# Fitting an antibody to a histidine between two arginines

A histidine can donate a hydrogen bond, accept one or stack against a ring, while an arginine offers a positive charge on a long, greasy stem. This site on a DUF3509 domain-containing protein from Pseudomonadaceae presented both where a helix ran into a loop, so an antibody had to reconcile packing and polarity in a small space.

Every structure, gain and loss described here was computed rather than measured.

Target: MAEPLKFTDANTIIKGAFQPMLCAMTAQDQATFNVEVYAPNGTALLQRRIARVDLLDNSLLEAFICDSRARIERATHERLDWQVRYTRAS

Starting antibody Fv: VH: QVELVQSGAEVKKPGESLKISCKGSGYTFTDHFLGWVRQAPGKGLEWMGEIYPEDGDAEYSPSFQGQVTISADKSISTAYLQWSSLKASDTAMYYCARIKSGGHYFDYWGQGTLVTVSS VL: DIALTQPASVSGSPGQSITISCTGTSSGDISNNYVSWYQQHPGKAPKLMIYEDSKRPSGVSNRFSGSKSGNTASLTISGLQAEDEADYYCSSFFQVILIWVFGGGTKLTVL

A model of the two together, with the target as the first chain:
């Protein structure tokens, strides 16, 4: 078995990944979480779901964060200066 | 100063391929999203999709997903709209339009490319 | 269905004021989205007239004004002139689903 992240570590990673935007993660069910990202003024920028198994896999979590950042930049129509750097697979 | 110059009018038959272009000048081409907007004869404006030329990521309207390809060549400040197989219903005026960086409006428009598809 | 509804046509006489409405459908509520307005003369490309509900770009006459109240945006043209005869479109961008929507357009006739 790949060595999954602890949930508390994965939760910290994803909630910090979109700063300075605001990120909330809530359980949809035992296998799925809702991820919501808001601008500081409260405007919704992202609403997605992540499977628990993906959240706890470092590579899949990174891919989800990178894809989600790209969607947020399309929503805002500008490049954003994310506080945590990730390299996108090309 | 900001200018979007589109390729010339096209007359095509159904089933033919086509690639039309939009060249930006007077601004940093890679700093702004670029949208494609369709207008069928006598009809309104219809968003087809957009692209961020810096990385080539495109987003499509659900109505046009899989129907066209949007691409860009940032080395020559040019975006493209492409069909692999034209239909008579593709007869329309096609505009490219710049989306203001950080904004939600089209601030500059190309002159349009008329595409006529008839058998 | 996400759509913006405009009247098909409006008319006015020179010197009058007219207003063109743009209302979101229930799934296309624009209360919290910016609206922009475009003028299109026959055979010409659209031109931005109003952005962010009420702002005018440089070079657009102050006879053009925009407002929004709840789910309805409005473009008002005061001191109507013959050159104002054109088609007018509202537009909004729905950020979470990444979709632009244009209104169906309004033909303005100056009598």
């Amino acid at each position: 078995m790949a060595e999954p992240l602890k949930f508390t570590d994965a939760n910290t990673i994803i909630k910090g990944a979109f700063q300075p935007m605001l990120c909330a993660m809530t359980a949809q069910d035992q296998a799925t979480f809702n991820v919501e990202v808001y601008a500081p003024n409260g405007t919704a920028l992202l609403q997605r779901r992540i499977a628990r198994v993906d959240l706890l896999d470092n590579s899949l979590l990174e891919a989800f964060i990178c894809d989600s950042r790209a969607r947020i930049e399309r929503a805002t129509h500008e490049r954003l200066d994310w506080q945590v750097r990730y390299t996108r697979a090309s | 100063q900001v200018e979007l110059v589109q390729s010339g009018a096209e007359v095509k038959k159904p089933g033919e391929s086509l690639k039309i272009s939009c060249k930006g000048s007077g601004y940093t081409f890679t700093d702004h999203f670029l949208g494609w907007v369709r207008q069928a004869p006598g009809k309104g404006l219809e968003w087809m999709g957009e692209i961020y030329p810096e990385d080539g990521d495109a987003e499509y309207s659900p109505s046009f997903q899989g129907q066209v390809t949007i691409s860009a060549d940032k080395s020559i400040s040019t975006a493209y709209l492409q069909w692999s197989s034209l239909k008579a219903s593709d007869t329309a005026m096609y505009y490219c339009a710049r989306i203001k960086s950080g904004g939600h409006y089209f601030d500059y428009w190309g002159q349009g490319t008329l595409v006529t598809v008839s058998s | 269905d996400i759509a913006l509804t405009q009247p098909a046509s409006v008319s006015g006489s020179p010197g009058q004021s007219i207003t063109i409405s743009c209302t979101g459908t229930s799934s296309g509520d624009i209360s919290n989205n910016y609206v922009s307005w475009y003028q299109q003369h026959p055979g010409k490309a659209p031109k931005l007239m109003i952005y962010e509900d009420s702002k005018r770009p440089s070079g657009v006459s102050n006879r053009f004004s925009g407002s929004k109240s709840g789910n309805t945006a409005s473009l008002t043209i005061s001191g109507l002139q013959a050159e104002d005869e054109a088609d007018y479109y509202c537009s909004s961008f729905f950020q979470v689903i990444l979709i632009w929507v244009f209104g169906g357009g309004t033909k303005l006739t100056v009598l």

Numbering is sequential along each chain. Antibody residues carry VH or VL, and the rest, including the histidine H77 and its neighbours R74 and R79, belong to the target. Each mutant was built from and compared with the best design so far, the incumbent.

## VH G103L and VL Q95T

VH G103L with VL Q95T was worth a look, because it improved predicted binding. VL Q95 had only brushed the target, whereas threonine hydrogen-bonded to the A44 backbone. VH 103 kept its backbone bond to H77, and VH H104 gained contacts with T76 and H77. Both replacements went forward, their contributions unseparated.

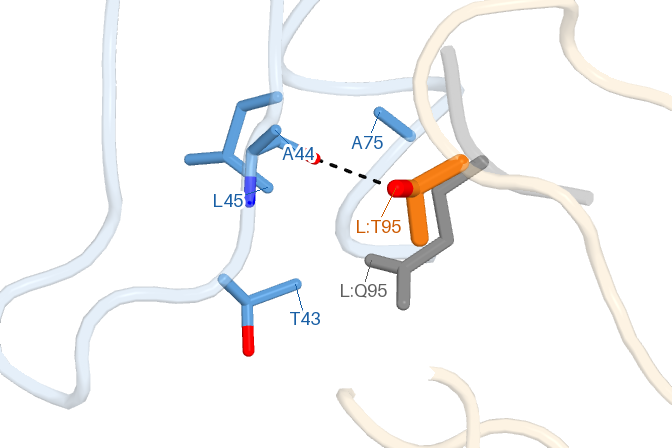
VL Q95T near T43, A44 and L45, with the old side chain gray, the new one orange and target residues blue. In every panel, a dashed line is a polar contact in that particular model; a bond that most other predictions lack is treated as absent in the text.

## VL F93Y and VL L98N

The mutant carrying VL F93Y and VL L98N was modelled as a weaker binder than the incumbent. Tyrosine kept the packing on A75 and H77 and added a hydrogen bond to the R74 backbone. Asparagine, however, gave up leucine's packing on R74 and A75, perhaps the greater cost.

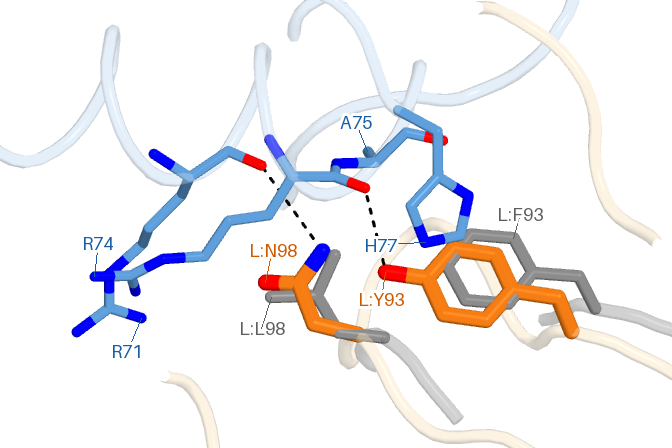
VL F93Y and VL L98N beside R71, R74, A75 and H77.

## VH I99V and VH L103N

VH I99V with VH L103N was flagged for a predicted affinity gain. The smaller valine still rested against H77, and asparagine preserved the backbone bond to it. VH E50 gained packing on H77, while VH H104 lost its recently acquired contacts. These shifts did not clearly explain the gain, but the mutant became the incumbent.

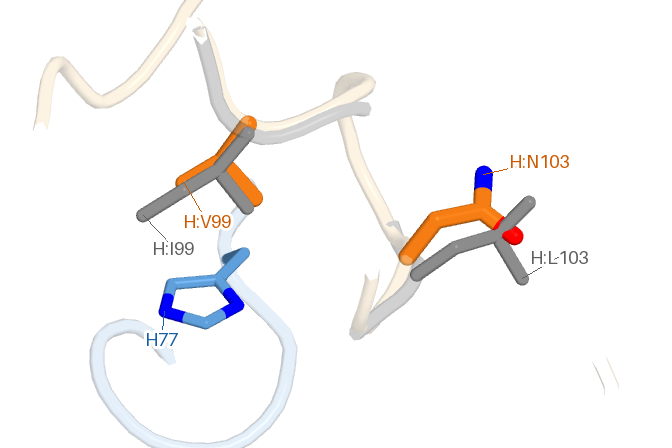
VH I99V and VH L103N around H77.

## VH H104Q and VL W100I

In the screen, VH H104Q with VL W100I was predicted to weaken binding greatly. Both original rings had pressed against H77, and VH H104 had hydrogen-bonded to the A75 backbone. Their replacements hardly reached the target, and a new bond from VL Y34 to N41 apparently could not compensate.

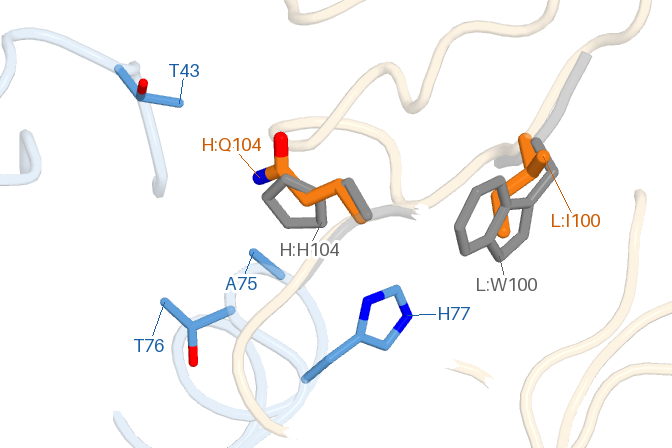
VH H104Q and VL W100I near A75, T76 and H77.

## VH E50P and VL L98R

VH E50P with VL L98R severely impaired predicted binding. The glutamate had hydrogen-bonded to H77, and the leucine had covered R74 and A75. The mutant could not be placed reliably, so backbone strain from proline and repulsion between arginines remained conjectures.

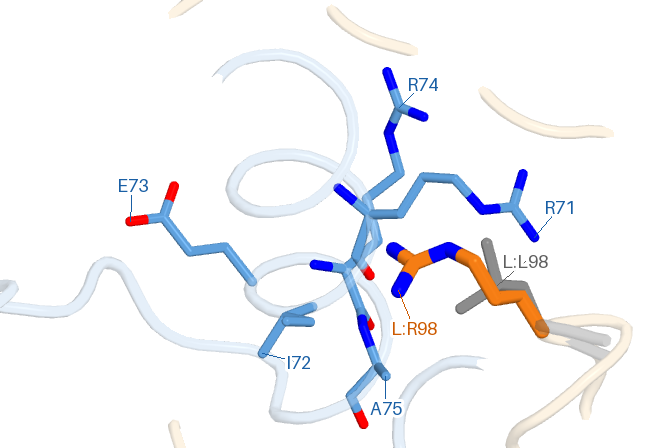
VL L98R overlaid on the incumbent's pose, near R71, R74 and A75.

## VH G102S and VL T95Y

With VH G102S and VL T95Y, the antibody was expected to be a far weaker binder. The glycine had bonded backbone to backbone with H77, and the threonine had bonded to A44. No dependable structure emerged, though larger side chains may have crowded either spot.

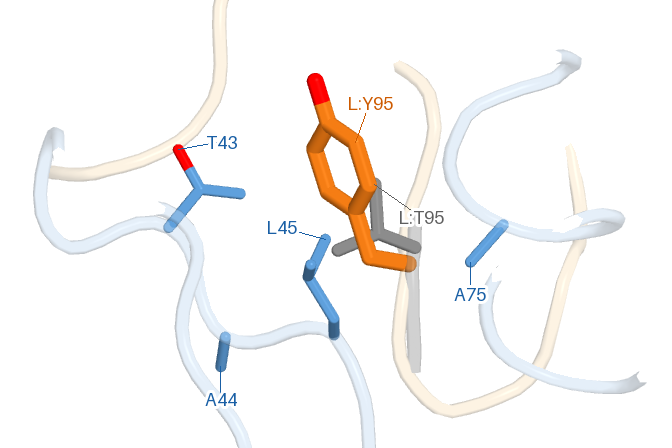
VL T95Y beside T43, A44, L45 and A75.

## VH E59D and VH N103I

The flag on VH E59D with VH N103I was a large predicted affinity loss. Aspartate formed a salt bridge with R74, which the incumbent's glutamate only grazed, but VH 103 lost its backbone bond to H77. Since leucine had kept that bond, isoleucine's branching close to the backbone may have mattered more than its greasiness.

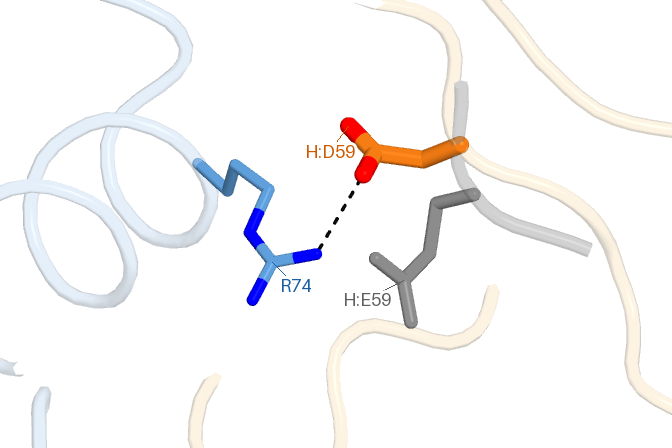
VH E59D next to R74.

## VH D55S and VH H104N

The calculations predicted much weaker binding for VH D55S with VH H104N. The pair removed an acid that had bridged to R79 and a ring that had engaged A75 and H77. Either loss could have hurt, but the new geometry was too uncertain to interpret.

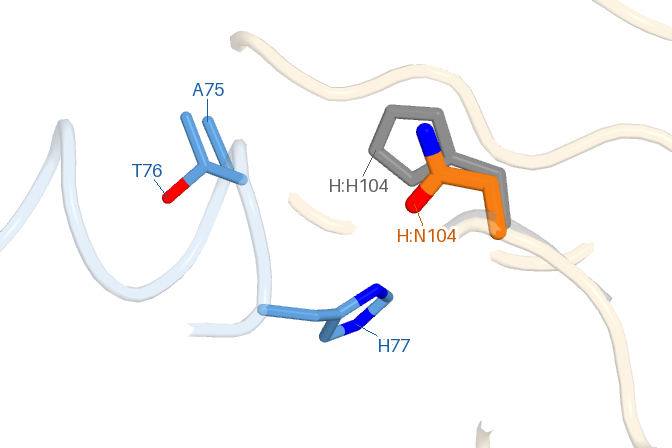
VH H104N overlaid on the incumbent's pose, near A75, T76 and H77.

## VH D57R and VH G102K

VH D57R with VH G102K deserved attention for sharply reducing modelled binding. The first put a positive charge where R74 had found a salt-bridge partner, and the second replaced the glycine bonded to H77. Repulsion was plausible, although there was no trustworthy pose to check.

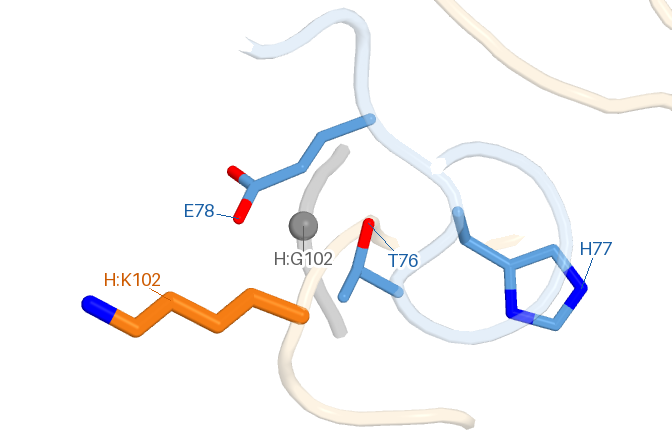
VH G102K beside T76, H77 and E78.

## VH V99S and VL F93N

Built from the incumbent, the VH V99S and VL F93N mutant was by far the weaker predicted binder. Valine and phenylalanine had both lain against H77, the latter also against A75. Smaller polar groups probably stripped away that nonpolar lining, though their contacts were unresolved.

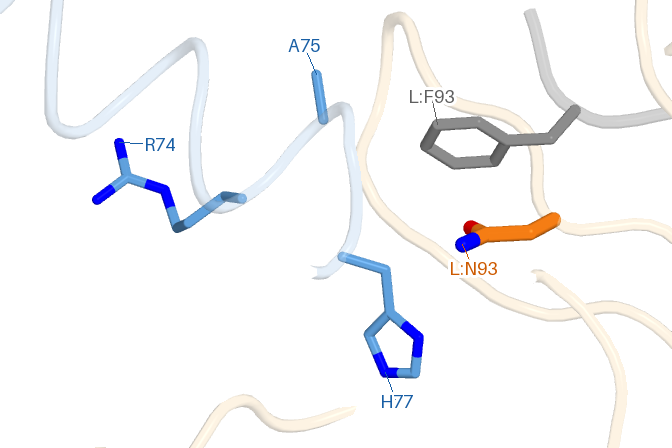
VL F93N near R74, A75 and H77.

## VH G102Y and VH N103Y

VH G102Y with VH N103Y was flagged for a steep fall in computed affinity. VH Y102 bonded to the T76 backbone and leaned on T76 and E78, while VH Y103 made no lasting contact. Both backbone bonds to H77 vanished, and new contacts from VH S101 seemed a poor exchange.

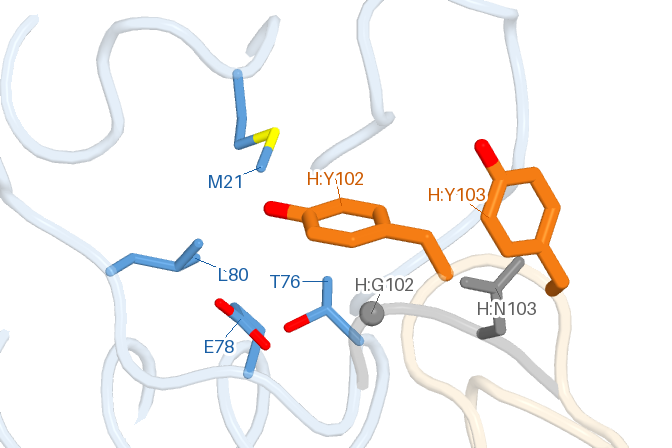
VH G102Y and VH N103Y near T76, E78 and L80, with the earlier binder overlaid on the new pose.

## VH G102K and VL T95F

In the screen, VH G102K with VL T95F was predicted to weaken binding substantially. The original residues had bonded to the backbones of H77 and A44. Phenylalanine lacks threonine's hydroxyl and lysine lacks glycine's flexibility, but without a credible pose neither explanation could be confirmed.

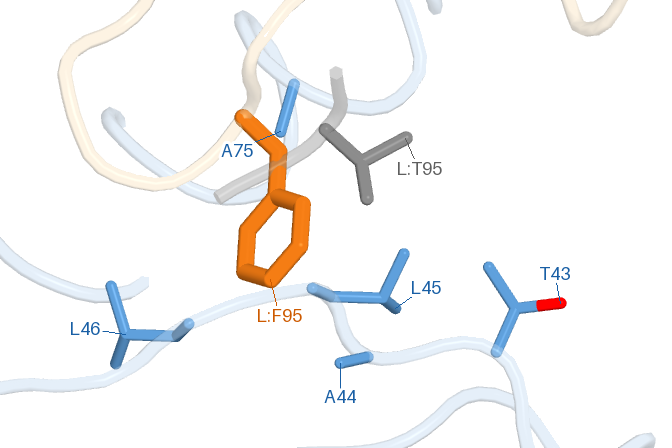
VL T95F beside T43, A44, L45 and L46.

## VH Y52W and VL T95Y

VH Y52W with VL T95Y heavily impaired computed binding. VH Y52 had rested on R79, and VL T95 had bonded to A44. The mutant's placement was uncertain, but all three mutants with an aromatic at VL 95 had now fared badly, suggesting limited room there.

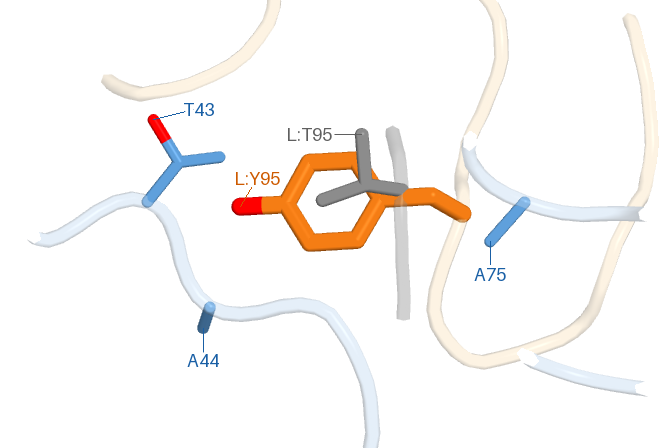
VL T95Y near T43, A44 and A75.

## VH E50L and VH D57Q

The VH E50L and VH D57Q mutant was modelled as a much weaker binder. It lacked two carboxylates, one that had hydrogen-bonded to H77 and one that had paired with R74. Neutral residues presumably suited this basic patch less well, though no reliable complex was obtained.

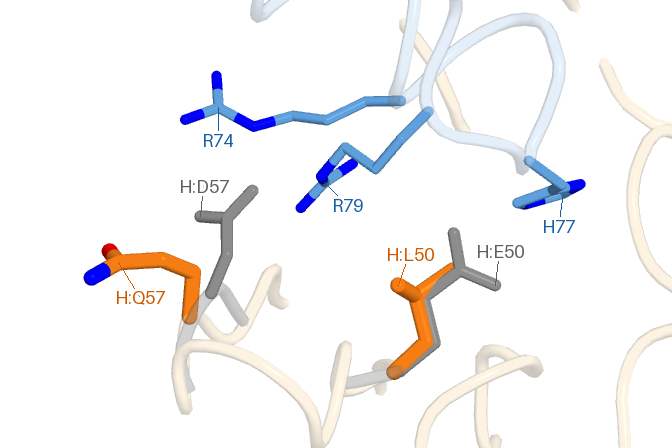
VH E50L and VH D57Q overlaid on the incumbent's pose, near R74, H77 and R79.

## VH Y52R and VH N103G

The flag on VH Y52R with VH N103G was a predicted affinity gain. Arginine lay against R79 as tyrosine had, despite the like charges of R74 and R79, and glycine kept the backbone bond to H77. VH E54 gained a salt bridge to R79, and VL L98 gained packing on R71. Nearby VH acids may have offset the repulsion. Both replacements entered the incumbent.

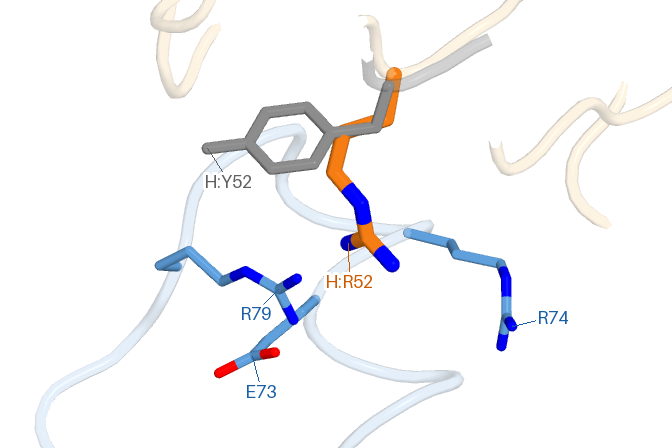
VH Y52R among E73, R74 and R79.

## VH F33H and VH S101T

VH F33H with VH S101T was predicted to weaken binding. Histidine met H77 as phenylalanine had, and threonine, like serine, only skimmed H77 and E78. The contacts left this loss unexplained.

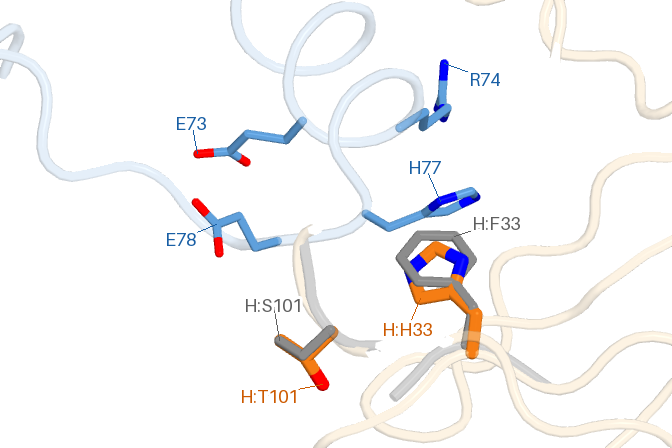
VH F33H and VH S101T near R74, H77 and E78.

## VH R52Y and VH H104E

VH R52Y with VH H104E was notable for a large drop in predicted binding. No pose was convincing. Tyrosine had served at VH 52 in earlier incumbents, so suspicion fell on the glutamate, whose charged side chain could not donate histidine's hydrogen bond to the A75 backbone.

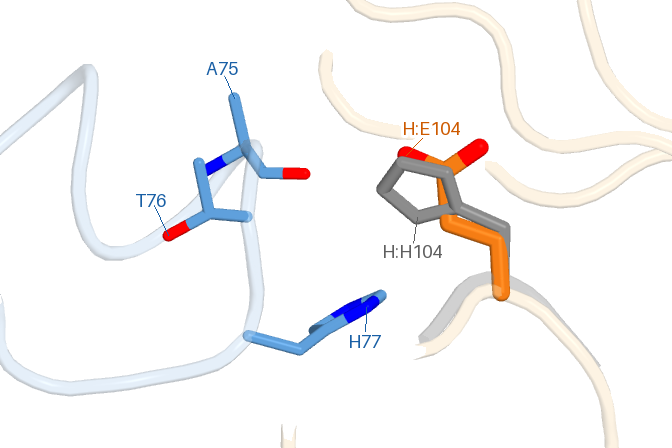
VH H104E overlaid on the incumbent's pose, near A75, T76 and H77.

## VH G102V and VL Y34F

Adding VH G102V and VL Y34F to the incumbent gave a far weaker predicted binder. Phenylalanine lost tyrosine's bond to N41, and VH 102 to 104 lost their hydrogen bonds to H77 and A75. Valine may have reshaped the loop, and new contacts from VH R52 and VH S101 did not rescue the mutant.

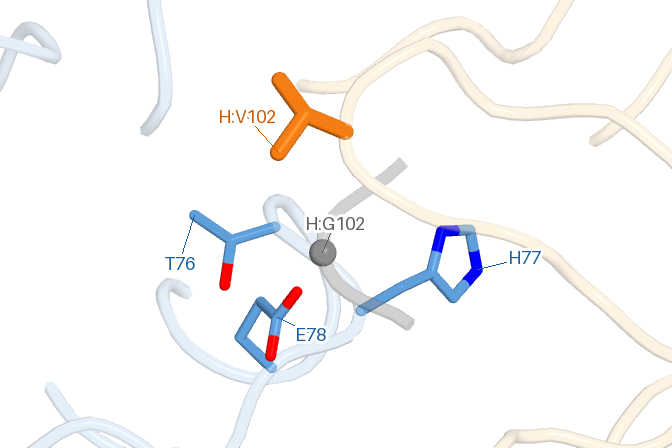
VH G102V beside T76, H77 and E78.

## The final design and the target's preferences

The best design was the incumbent formed by VH Y52R and VH N103G: VH: QVELVQSGAEVKKPGESLKISCKGSGYTFTDHFLGWVRQAPGKGLEWMGEIRPEDGDAEYSPSFQGQVTISADKSISTAYLQWSSLKASDTAMYYCARVKSGGHYFDYWGQGTLVTVSS VL: DIALTQPASVSGSPGQSITISCTGTSSGDISNNYVSWYQQHPGKAPKLMIYEDSKRPSGVSNRFSGSKSGNTASLTISGLQAEDEADYYCSSFFTVILIWVFGGGTKLTVL

It ranked far above the start in predicted binding. With VH 103 back to glycine, it differed only by VH Y52R, VH I99V and VL Q95T, none of which was tested alone.

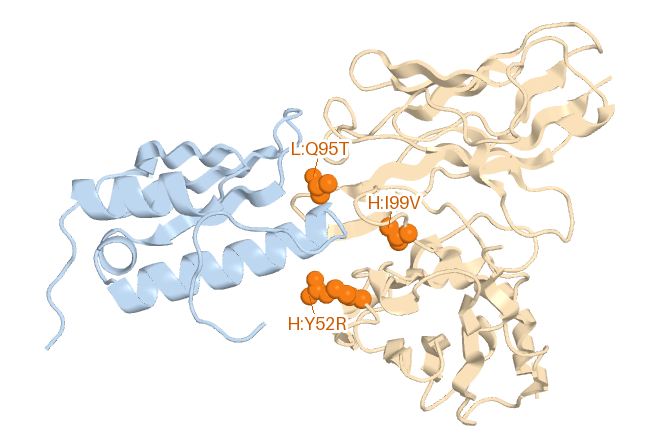
The final complex, with the target pale blue, the binder pale orange and side chains that differ from the start as orange spheres.

The predictions favored surrounding H77 with nonpolar side chains (VH F33, VH V99, VL F93 and VL W100) and hydrogen-bonding to it through VH E50 and the backbone of VH 102 and 103. They preferred glycine at VH 102 and histidine at VH 104, while VH 103 accommodated glycine, leucine or asparagine.

Around that core, they favored acids at VH 54, 55 and 57 facing R79 and R74, with arginine acceptable at VH 52. VL supplied hydroxyls at 34 and 95 for N41 and A44, and aliphatic packing at 96 and 98. Although every result came from paired replacements, the predictions argued against any side chain at VH 102, aromatics at VL 95, small polar residues in the packing positions, and removing the acids that met H77 and its two arginines.